Scientist: The target is an SRPBCC family protein from Kocuria: MLLLVPPWLLLRADLPWWAAAGWPVVGAAACTAVGRWARRAPRHERVVLEDEWTSGLPPAQALDRLAEHFAAERAGVRREHRRVVVTVGSDLRFRLTGAASARGRRALPAELTVTATDTGSGSVLRARCRDDLGWYARMPAWVPRRAAERTAHLVDTARVLTGAASDRVDRS

The starting minibinder is: MEGYTEEELEFIWPSLVPYGDWPPFEEFKELSDDEFIEVFERNFPDPEMVEELRRILEEVREARRRRQ

The predicted pose of the binder on its target:
């Protein structure tokens, strides 16, 4: 699976003799580079969930509560001035165990970003949660479905932790 | 790879192929855990990632034993 252009076409283009000898190396390097970049760029439509809600907590307190909760669950947490970024799961673990067990499916990688803005009496929180899956040659349909469930769960957790229910009544 | 069914390997192998120099599926499914780790480390020479891989394979092996 090398080469966008066959080596004999390079020879017909009157190129140096070493260009023909070097063509398989260039092709291999290009495939490697594309492969490396593909691991960072999804081939599937990325599952993204965005949400916004109000909280009675000041921005710093809301974000600290989120950071403390997810850190206690051993997620990757980065706390910035007006923002917290939570990373969960592992692409490697999901690839190796996701088809094998329910626990493995819970390893689906995702990133939750929550930004807080001061409203004077509390804060407005804006969340964006996306799957963090790498590239797949062939992705089964159940994978995006699991990603949707995972992102929804993370956002709902963030809403509950920061008191989104101040205007919401859950009367089940 | 020990403890995996062929169906599970059919999910795993295509997810790895774009990220390096991997054996064909017929050879891949015959790899031992140690051989898989060696091929993996050749493609991803990151000690922390290799250690995570070792933990994952051990967990899978242990989980399979509990199902008997």
């Amino acid at each position: 699976m090398l080469l966008l252009v066959p080596p004999w076409l390079l020879l017909r283009a009157d190129l140096p003799w070493w260009a023909a000898a070097g063509w398989p190396v260039v092709g291999a390097a290009a495939c490697t580079a594309v492969g490396r970049w593909a691991r960072r760029a999804p081939r599937h439509e990325r599952v993204v969930l965005e949400d916004e809600w109000t909280s009675g907590l000041p921005p710093a307190q809301a974000l600290d509560r989120l950071a403390e909760h997810f850190a206690a669950e051993r997620a990757g947490v980065r706390r910035e001035h007006r923002r917290v970024v939570v990373t969960v799961g592992s692409d490697l673990r999901f690839r190796l165990t996701g088809a094998a067990s329910a626990r493995g499916r819970r390893a689906l990688p995702a990133e939750l970003t929550v930004t807080a803005t001061d409203t004077g009496s509390g804060s407005v929180l804006r969340a964006r949660c996306r799957d963090d899956l790498g590239w797949y040659a062939r992705m089964p349909a159940w994978v995006p479905r699991r990603a949707a469930e995972r992102t929804a769960h993370l956002v709902d957790t963030a809403r509950v932790l920061t008191g989104a229910a101040s205007d919401r009544v859950d009367r089940s | 790879m020990e403890g995996y069914t062929e169906e599970e390997l059919e999910f795993i192998w295509p997810s790895l192929v774009p990220y390096g120099d991997w054996p064909p599926f017929e050879e891949f499914k015959e790899l031992s855990d140690d051989e898989f780790i060696e091929v993996f480390e050749r493609n991803f020479p990151d000690p922390e990632m290799v250690e995570e891989l070792r933990r994952i394979l051990e967990e899978v092996r242990e989980a399979r034993r509990r199902r008997q």

Colleague: All structures and binding outcomes here are computed predictions, not measurements.

Scientist: Round 1 edits the binder with Y19Q and I56Q. What do the old residues touch?

Colleague: Tyr19 lies against target Arg39 and Trp135, hydrogen-bonding to the latter's backbone, while Ile56 meets target Leu92, Arg93 and Leu96. Predicted affinity is lower than for the starting design, our baseline. No reliable pose emerges, but glutamine may cover these largely nonpolar surfaces poorly.

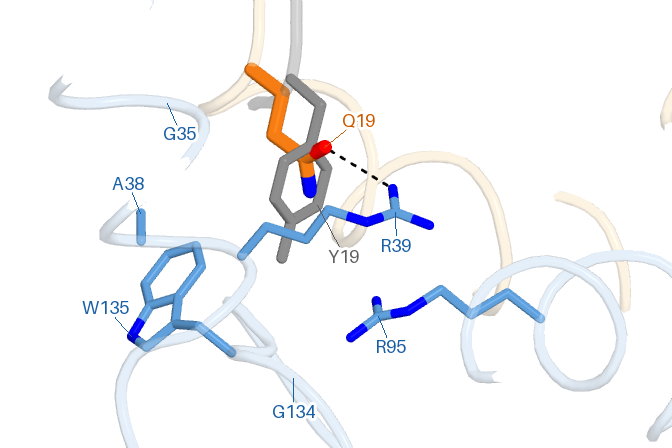
Y19Q near target Arg39 and Trp135, with the old side chain gray, the new orange and target residues blue. The close-ups each come from a single predicted structure, whose polar contacts are dashed; the text counts only contacts that most of the models share.

Scientist: Round 2 puts acids at those positions, Y19E and I56D.

Colleague: Replacing the same contacts this way is also expected to hurt, and the binder's placement is uncertain. Despite the target's nearby arginines, burying charge against its tryptophan and leucines is probably costly.

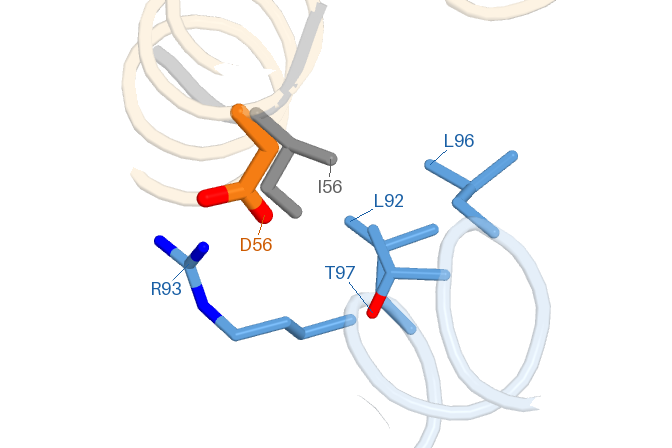
I56D beside target Leu92, Arg93 and Leu96.

Scientist: What about I12Y, P18E and F44M in round 3?

Colleague: Ile12 in helix 1 touches target Leu96, loop residue Pro18 rests on target Trp135, and Phe44 has no lasting contact. The modelled interaction gets much weaker, with no dependable pose. Crowding at position 12 or a loosened loop could contribute.

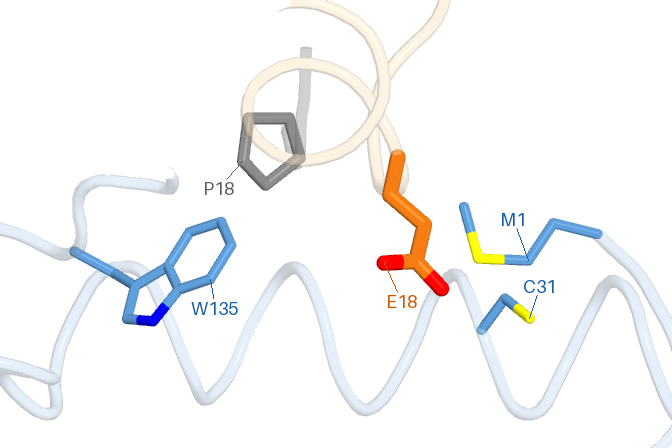
P18E with target Trp135.

Scientist: Round 4 combines I12P, E52Q and I56M.

Colleague: Both isoleucines touch target Leu96, while Glu52 meets target Leu92 and hydrogen-bonds to Ser90. Predicted affinity is far lower, and the new contacts are unresolved. Proline may disrupt helix 1, though its effect isn't isolated.

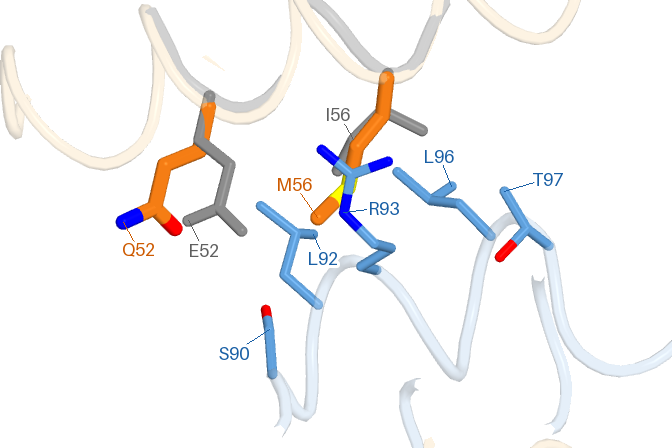
I56M and E52Q near target Ser90, Leu92 and Leu96.

Scientist: And P18L with E59A in round 5?

Colleague: These replace the proline on target Trp135 and helix 4's salt bridge to target Arg93. The pair is predicted to be deleterious. Without a trustworthy pose, I can only suspect lost loop rigidity and charge pairing.

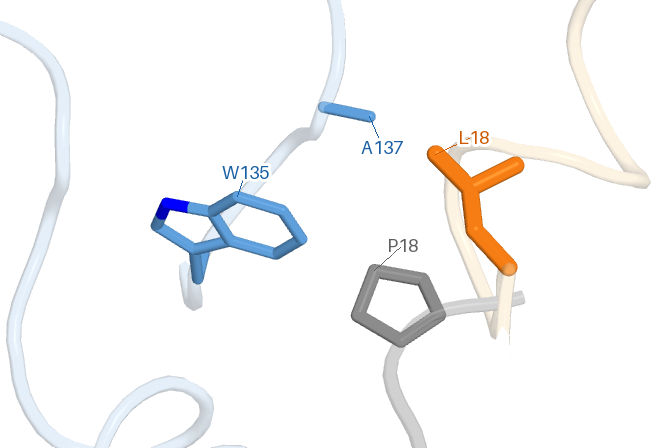
P18L beside target Trp135 and Ala137.

Scientist: Round 6 brings E8D, P14I and Y19F.

Colleague: Glu8 touches target Ala100, Pro14 grazes target Ala137, and Tyr19 bonds to the target backbone. This comes out behind in the prediction, with no settled pose. Phenylalanine lacks tyrosine's hydrogen-bonding hydroxyl, which may matter, but so may either helix edit.

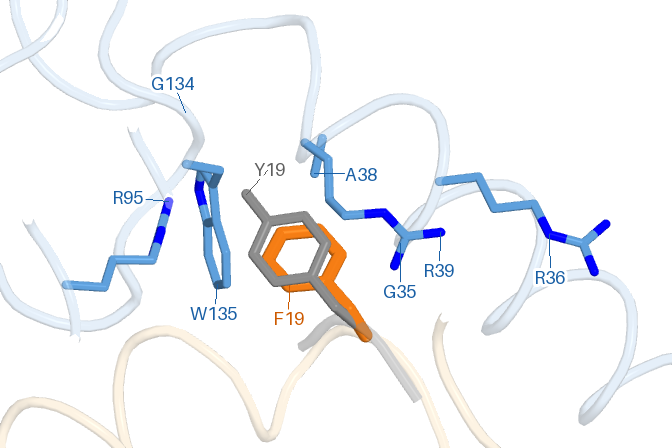
Y19F near target Arg39 and Trp135.

Scientist: How do Y4F, S15R and P18A fare in round 7?

Colleague: Tyr4 hydrogen-bonds to target Leu96's backbone. Ser15 nestles against target Arg95 and Tyr136, its backbone bonding to that arginine, and Pro18 meets target Trp135. The edits are expected to hurt. The geometry is unclear, but a new arginine might repel target Arg95.

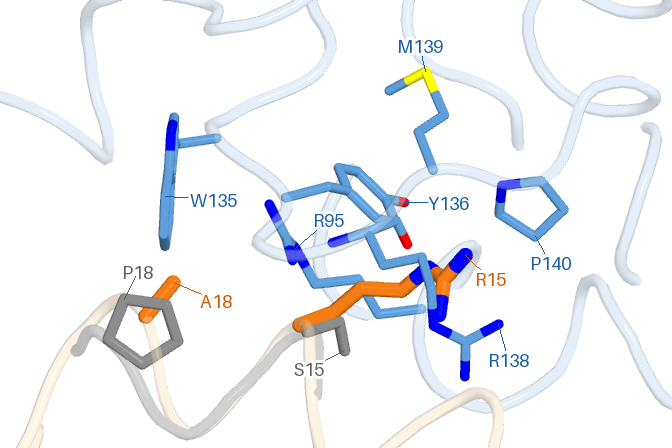
S15R and P18A near target Arg95, Trp135 and Tyr136.

Scientist: Round 8 changes helix 4 with L53A and V60H.

Colleague: Leu53 only brushes target Leu92 and Leu96, and Val60 brushes target Thr97. Predicted affinity is higher, so both edits enter the baseline. Ala53 keeps those light contacts, and His60 grazes target Ala100. Binder Glu52 trades its bond to target Ser90 for a salt bridge with Arg93, so the benefit may be indirect.

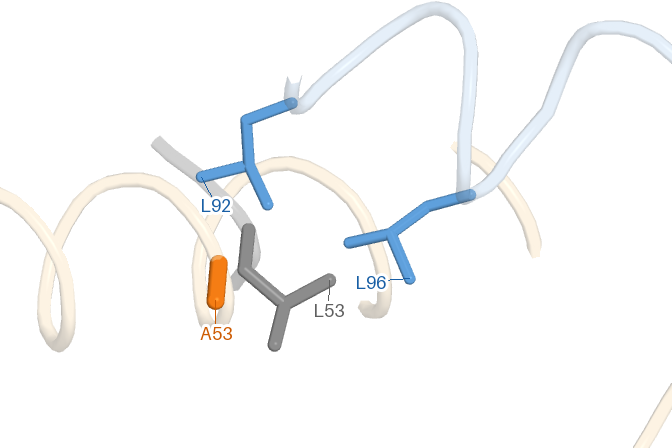
L53A beside target Leu92 and Leu96.

Scientist: Round 9 tries F11W and G20D.

Colleague: Phe11 sits in a pocket of target Phe94, Arg95, Ala99, Tyr136, Pro140, Trp142 and Val143, while Gly20 has no stable partner. The modelled interaction gets weaker. Trp11 loses the packing against target Phe94, Tyr136 and Val143, binder Ser15 loses its packing against target Arg95, and Asp20 adds no lasting contact. The larger ring probably fits less well.

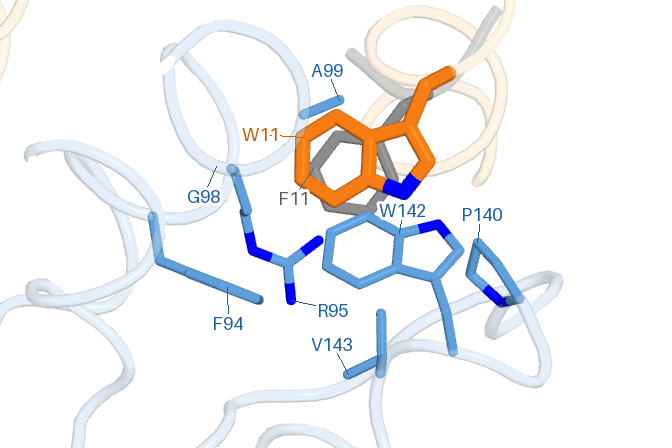
F11W among target Phe94, Pro140 and Trp142.

Scientist: What happens with E8A and the reversion H60V in round 10?

Colleague: Glu8 rests on target Ala100, which His60 skims. The pair is predicted to be neutral, and the baseline stays. Ala8 grazes target Ala99, Val60 grazes target Thr97, and binder Phe36 loses its packing with target Leu96. Neither replaced side chain seems essential, unless their effects cancel.

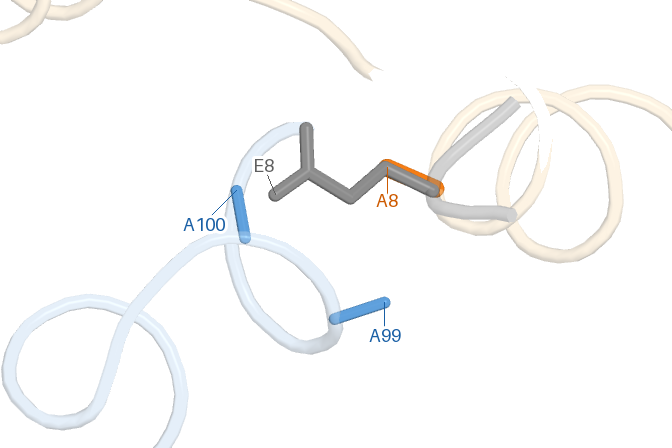
E8A beside target Ala99 and Ala100.

Scientist: Round 11 pairs F11K with E52G.

Colleague: Phe11 fills the pocket, and Glu52 engages target Leu92 and Arg93. The variant comes out far behind in the prediction and has no reliable placement. Lysine would put charge in a mostly nonpolar hollow, while glycine removes a salt bridge and may destabilize helix 4.

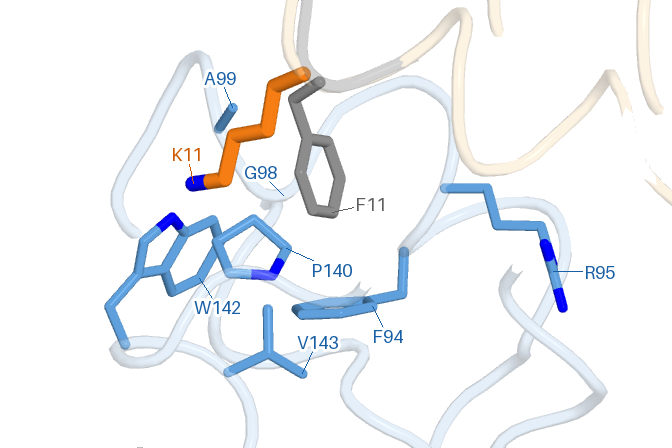
F11K among target Phe94, Arg95 and Trp142.

Scientist: And Y4D with F11L in round 12?

Colleague: These replace the tyrosine bonded to target Leu96 and the ring in the pocket. Predicted affinity is much lower. The pose is uncertain, but leucine may underfill the pocket, and aspartate is unlikely to reproduce tyrosine's bond.

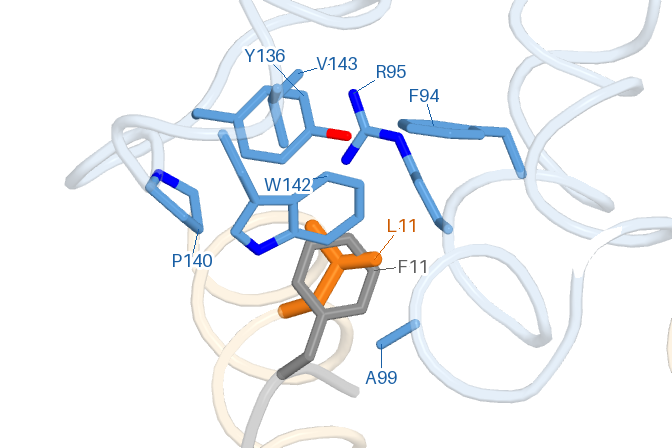
F11L among target Phe94, Tyr136 and Trp142.

Scientist: Round 13 revisits S15R and P18A, leaving Tyr4 alone.

Colleague: Ser15 and Pro18 still cover target Arg95, Tyr136 and Trp135. Replacing them is predicted to be strongly deleterious, even without Y4F. No clear pose emerges; this stretch may need a small residue at 15, a rigid one at 18, or both.

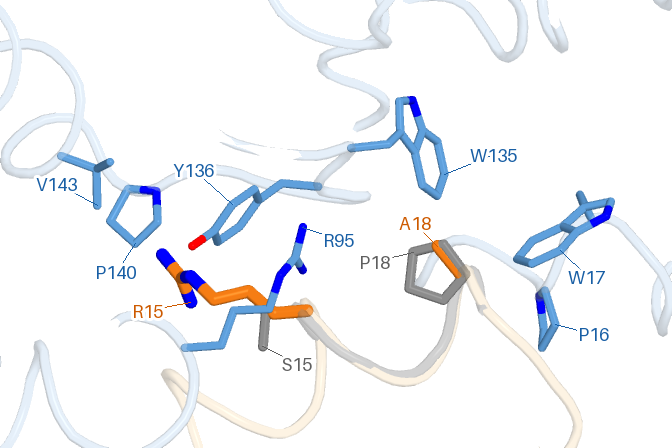
S15R and P18A with target Arg95, Trp135 and Tyr136.

Scientist: Round 14 makes E8A, P14W and L16Q in helix 1.

Colleague: Glu8 contacts target Ala100, Pro14 just reaches target Ala137 and Arg138, and Leu16 skims target Arg95. The modelled interaction gets much stronger, and all three edits join the baseline. Trp14 lies against target Ala137 and Arg138, with a backbone-to-backbone hydrogen bond to Ala137. Ala8 sits against target Ala99 and Ala100, while Gln16 stays peripheral. Binder Tyr4 and His60 gain packing with target Ala100, and His60 with Thr97 too.

Tryptophan offers a broad surface and the backbone NH that proline lacks. That is a plausible explanation, though the credit belongs to the combination.

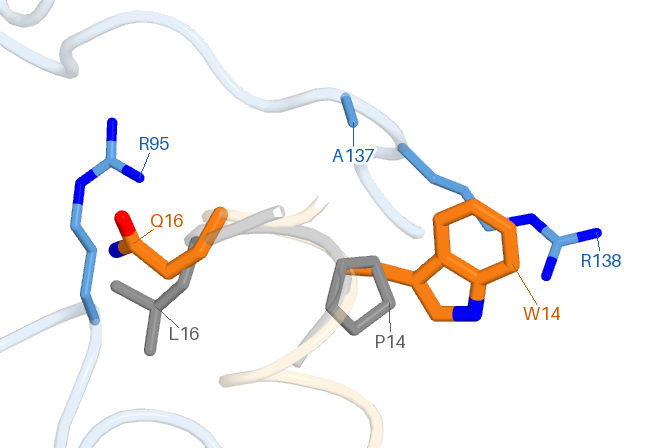
P14W and L16Q near target Arg95, Ala137 and Arg138.

Scientist: Round 15 combines the reversion Q16L with V39I.

Colleague: Gln16 grazes target Arg95, and Val39 in helix 3 has no persistent contact. The pair is expected to help and enters the baseline. Leu16 lightly touches target Arg95 and Leu96, Ile39 remains unengaged, and binder His60 loses its packing. These contacts don't explain the gain.

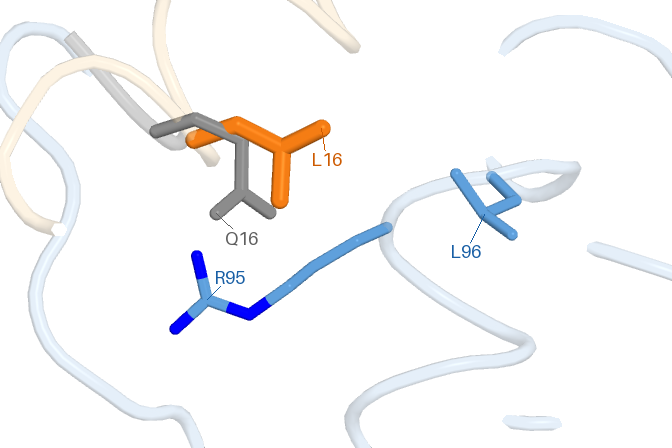
Q16L beside target Arg95 and Leu96.

Scientist: What about F11N, W14L and Q68R in round 16?

Colleague: Phe11 occupies the pocket, Trp14 covers target Ala137 and Arg138, and terminal Gln68 has no regular partner. Predicted affinity is far lower. Asn11 retains only target Ala99, and neither Leu14 nor Arg68 holds a contact. Losing both aromatic surfaces is the likely cause.

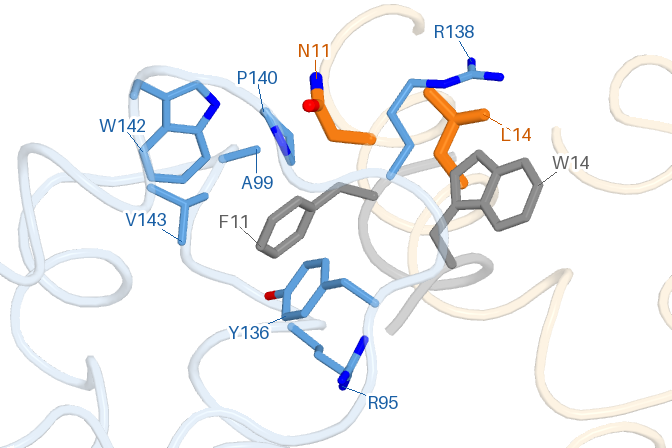
F11N and W14L near target Ala99, Arg138 and Trp142.

Scientist: Round 17 tries F11H, Y19F and E59I.

Colleague: Besides Phe11's pocket contacts, this involves Tyr19, now hydrogen-bonded to target Arg95 and Trp135, and Glu59, paired with target Arg93. The edits are expected to hurt greatly. His11 keeps only target Ala99, Pro140 and Trp142. Phe19 meets target Arg39 and Trp135 without hydrogen bonds, Ile59 merely brushes target Arg103, and binder Pro18 loses target Tyr136. The packing and polar losses probably add up.

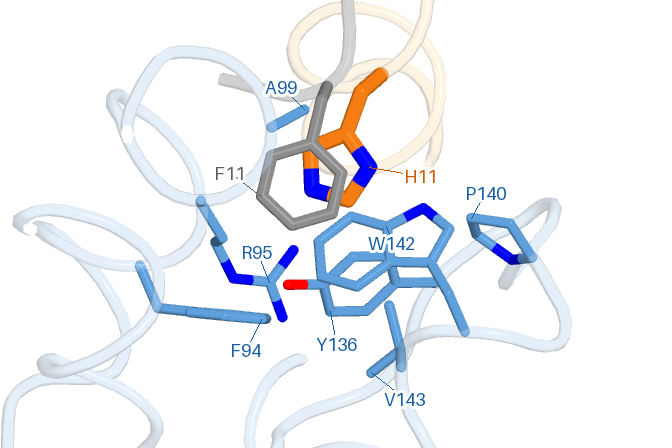
F11H among target Ala99, Pro140 and Trp142.

Scientist: Round 18 pairs F11M with W14T.

Colleague: The old rings engage the pocket and target Ala137 and Arg138, respectively. The modelled interaction gets much weaker. Met11 reaches only target Ala99, Pro140 and Trp142, while Thr14 keeps the backbone bond but loses the packing. That bond apparently cannot make up for both missing rings.

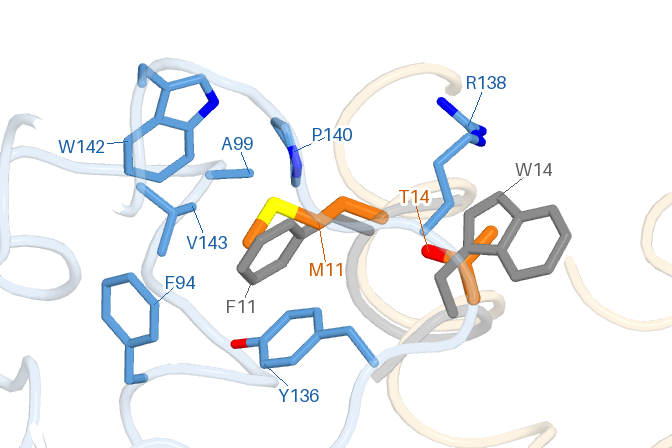
F11M and W14T near target Arg138, Pro140 and Trp142.

Scientist: Which design is best overall?

Colleague: The round 15 design, carrying E8A, P14W, V39I, L53A and V60H, has a confidently modelled interface and far higher predicted affinity than the start: MEGYTEEALEFIWWSLVPYGDWPPFEEFKELSDDEFIEIFERNFPDPEMVEEARRILEEHREARRRRQ

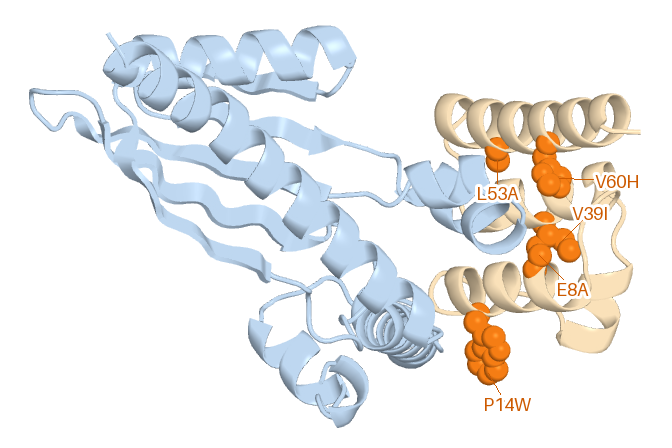
The final complex, with the target pale blue, the binder pale orange and side chains changed from the start as orange spheres.

Scientist: So what does this target want from a binder?

Colleague: The predictions favor Phe11 in the target's mostly nonpolar pocket and Trp14 across its Ala137 and Arg138. Nearby, they favor small Ser15, rigid Pro18 and hydrogen-bonding Tyr19 around target Arg95 and Trp135. The binder's hydrophobic Ile12, Phe36, Phe40 and Ile56 cover the target's Leu92 and Leu96 patch. Its Tyr4 bonds to the target backbone, and its Glu10 and Glu59 pair with target Arg138 and Arg93, respectively.

They disfavor replacing Phe11, shrinking Trp14, putting glutamine or an acid at 19 or 56, proline at 12, or arginine at 15. Because the edits come in groups, each single-position preference remains an inference.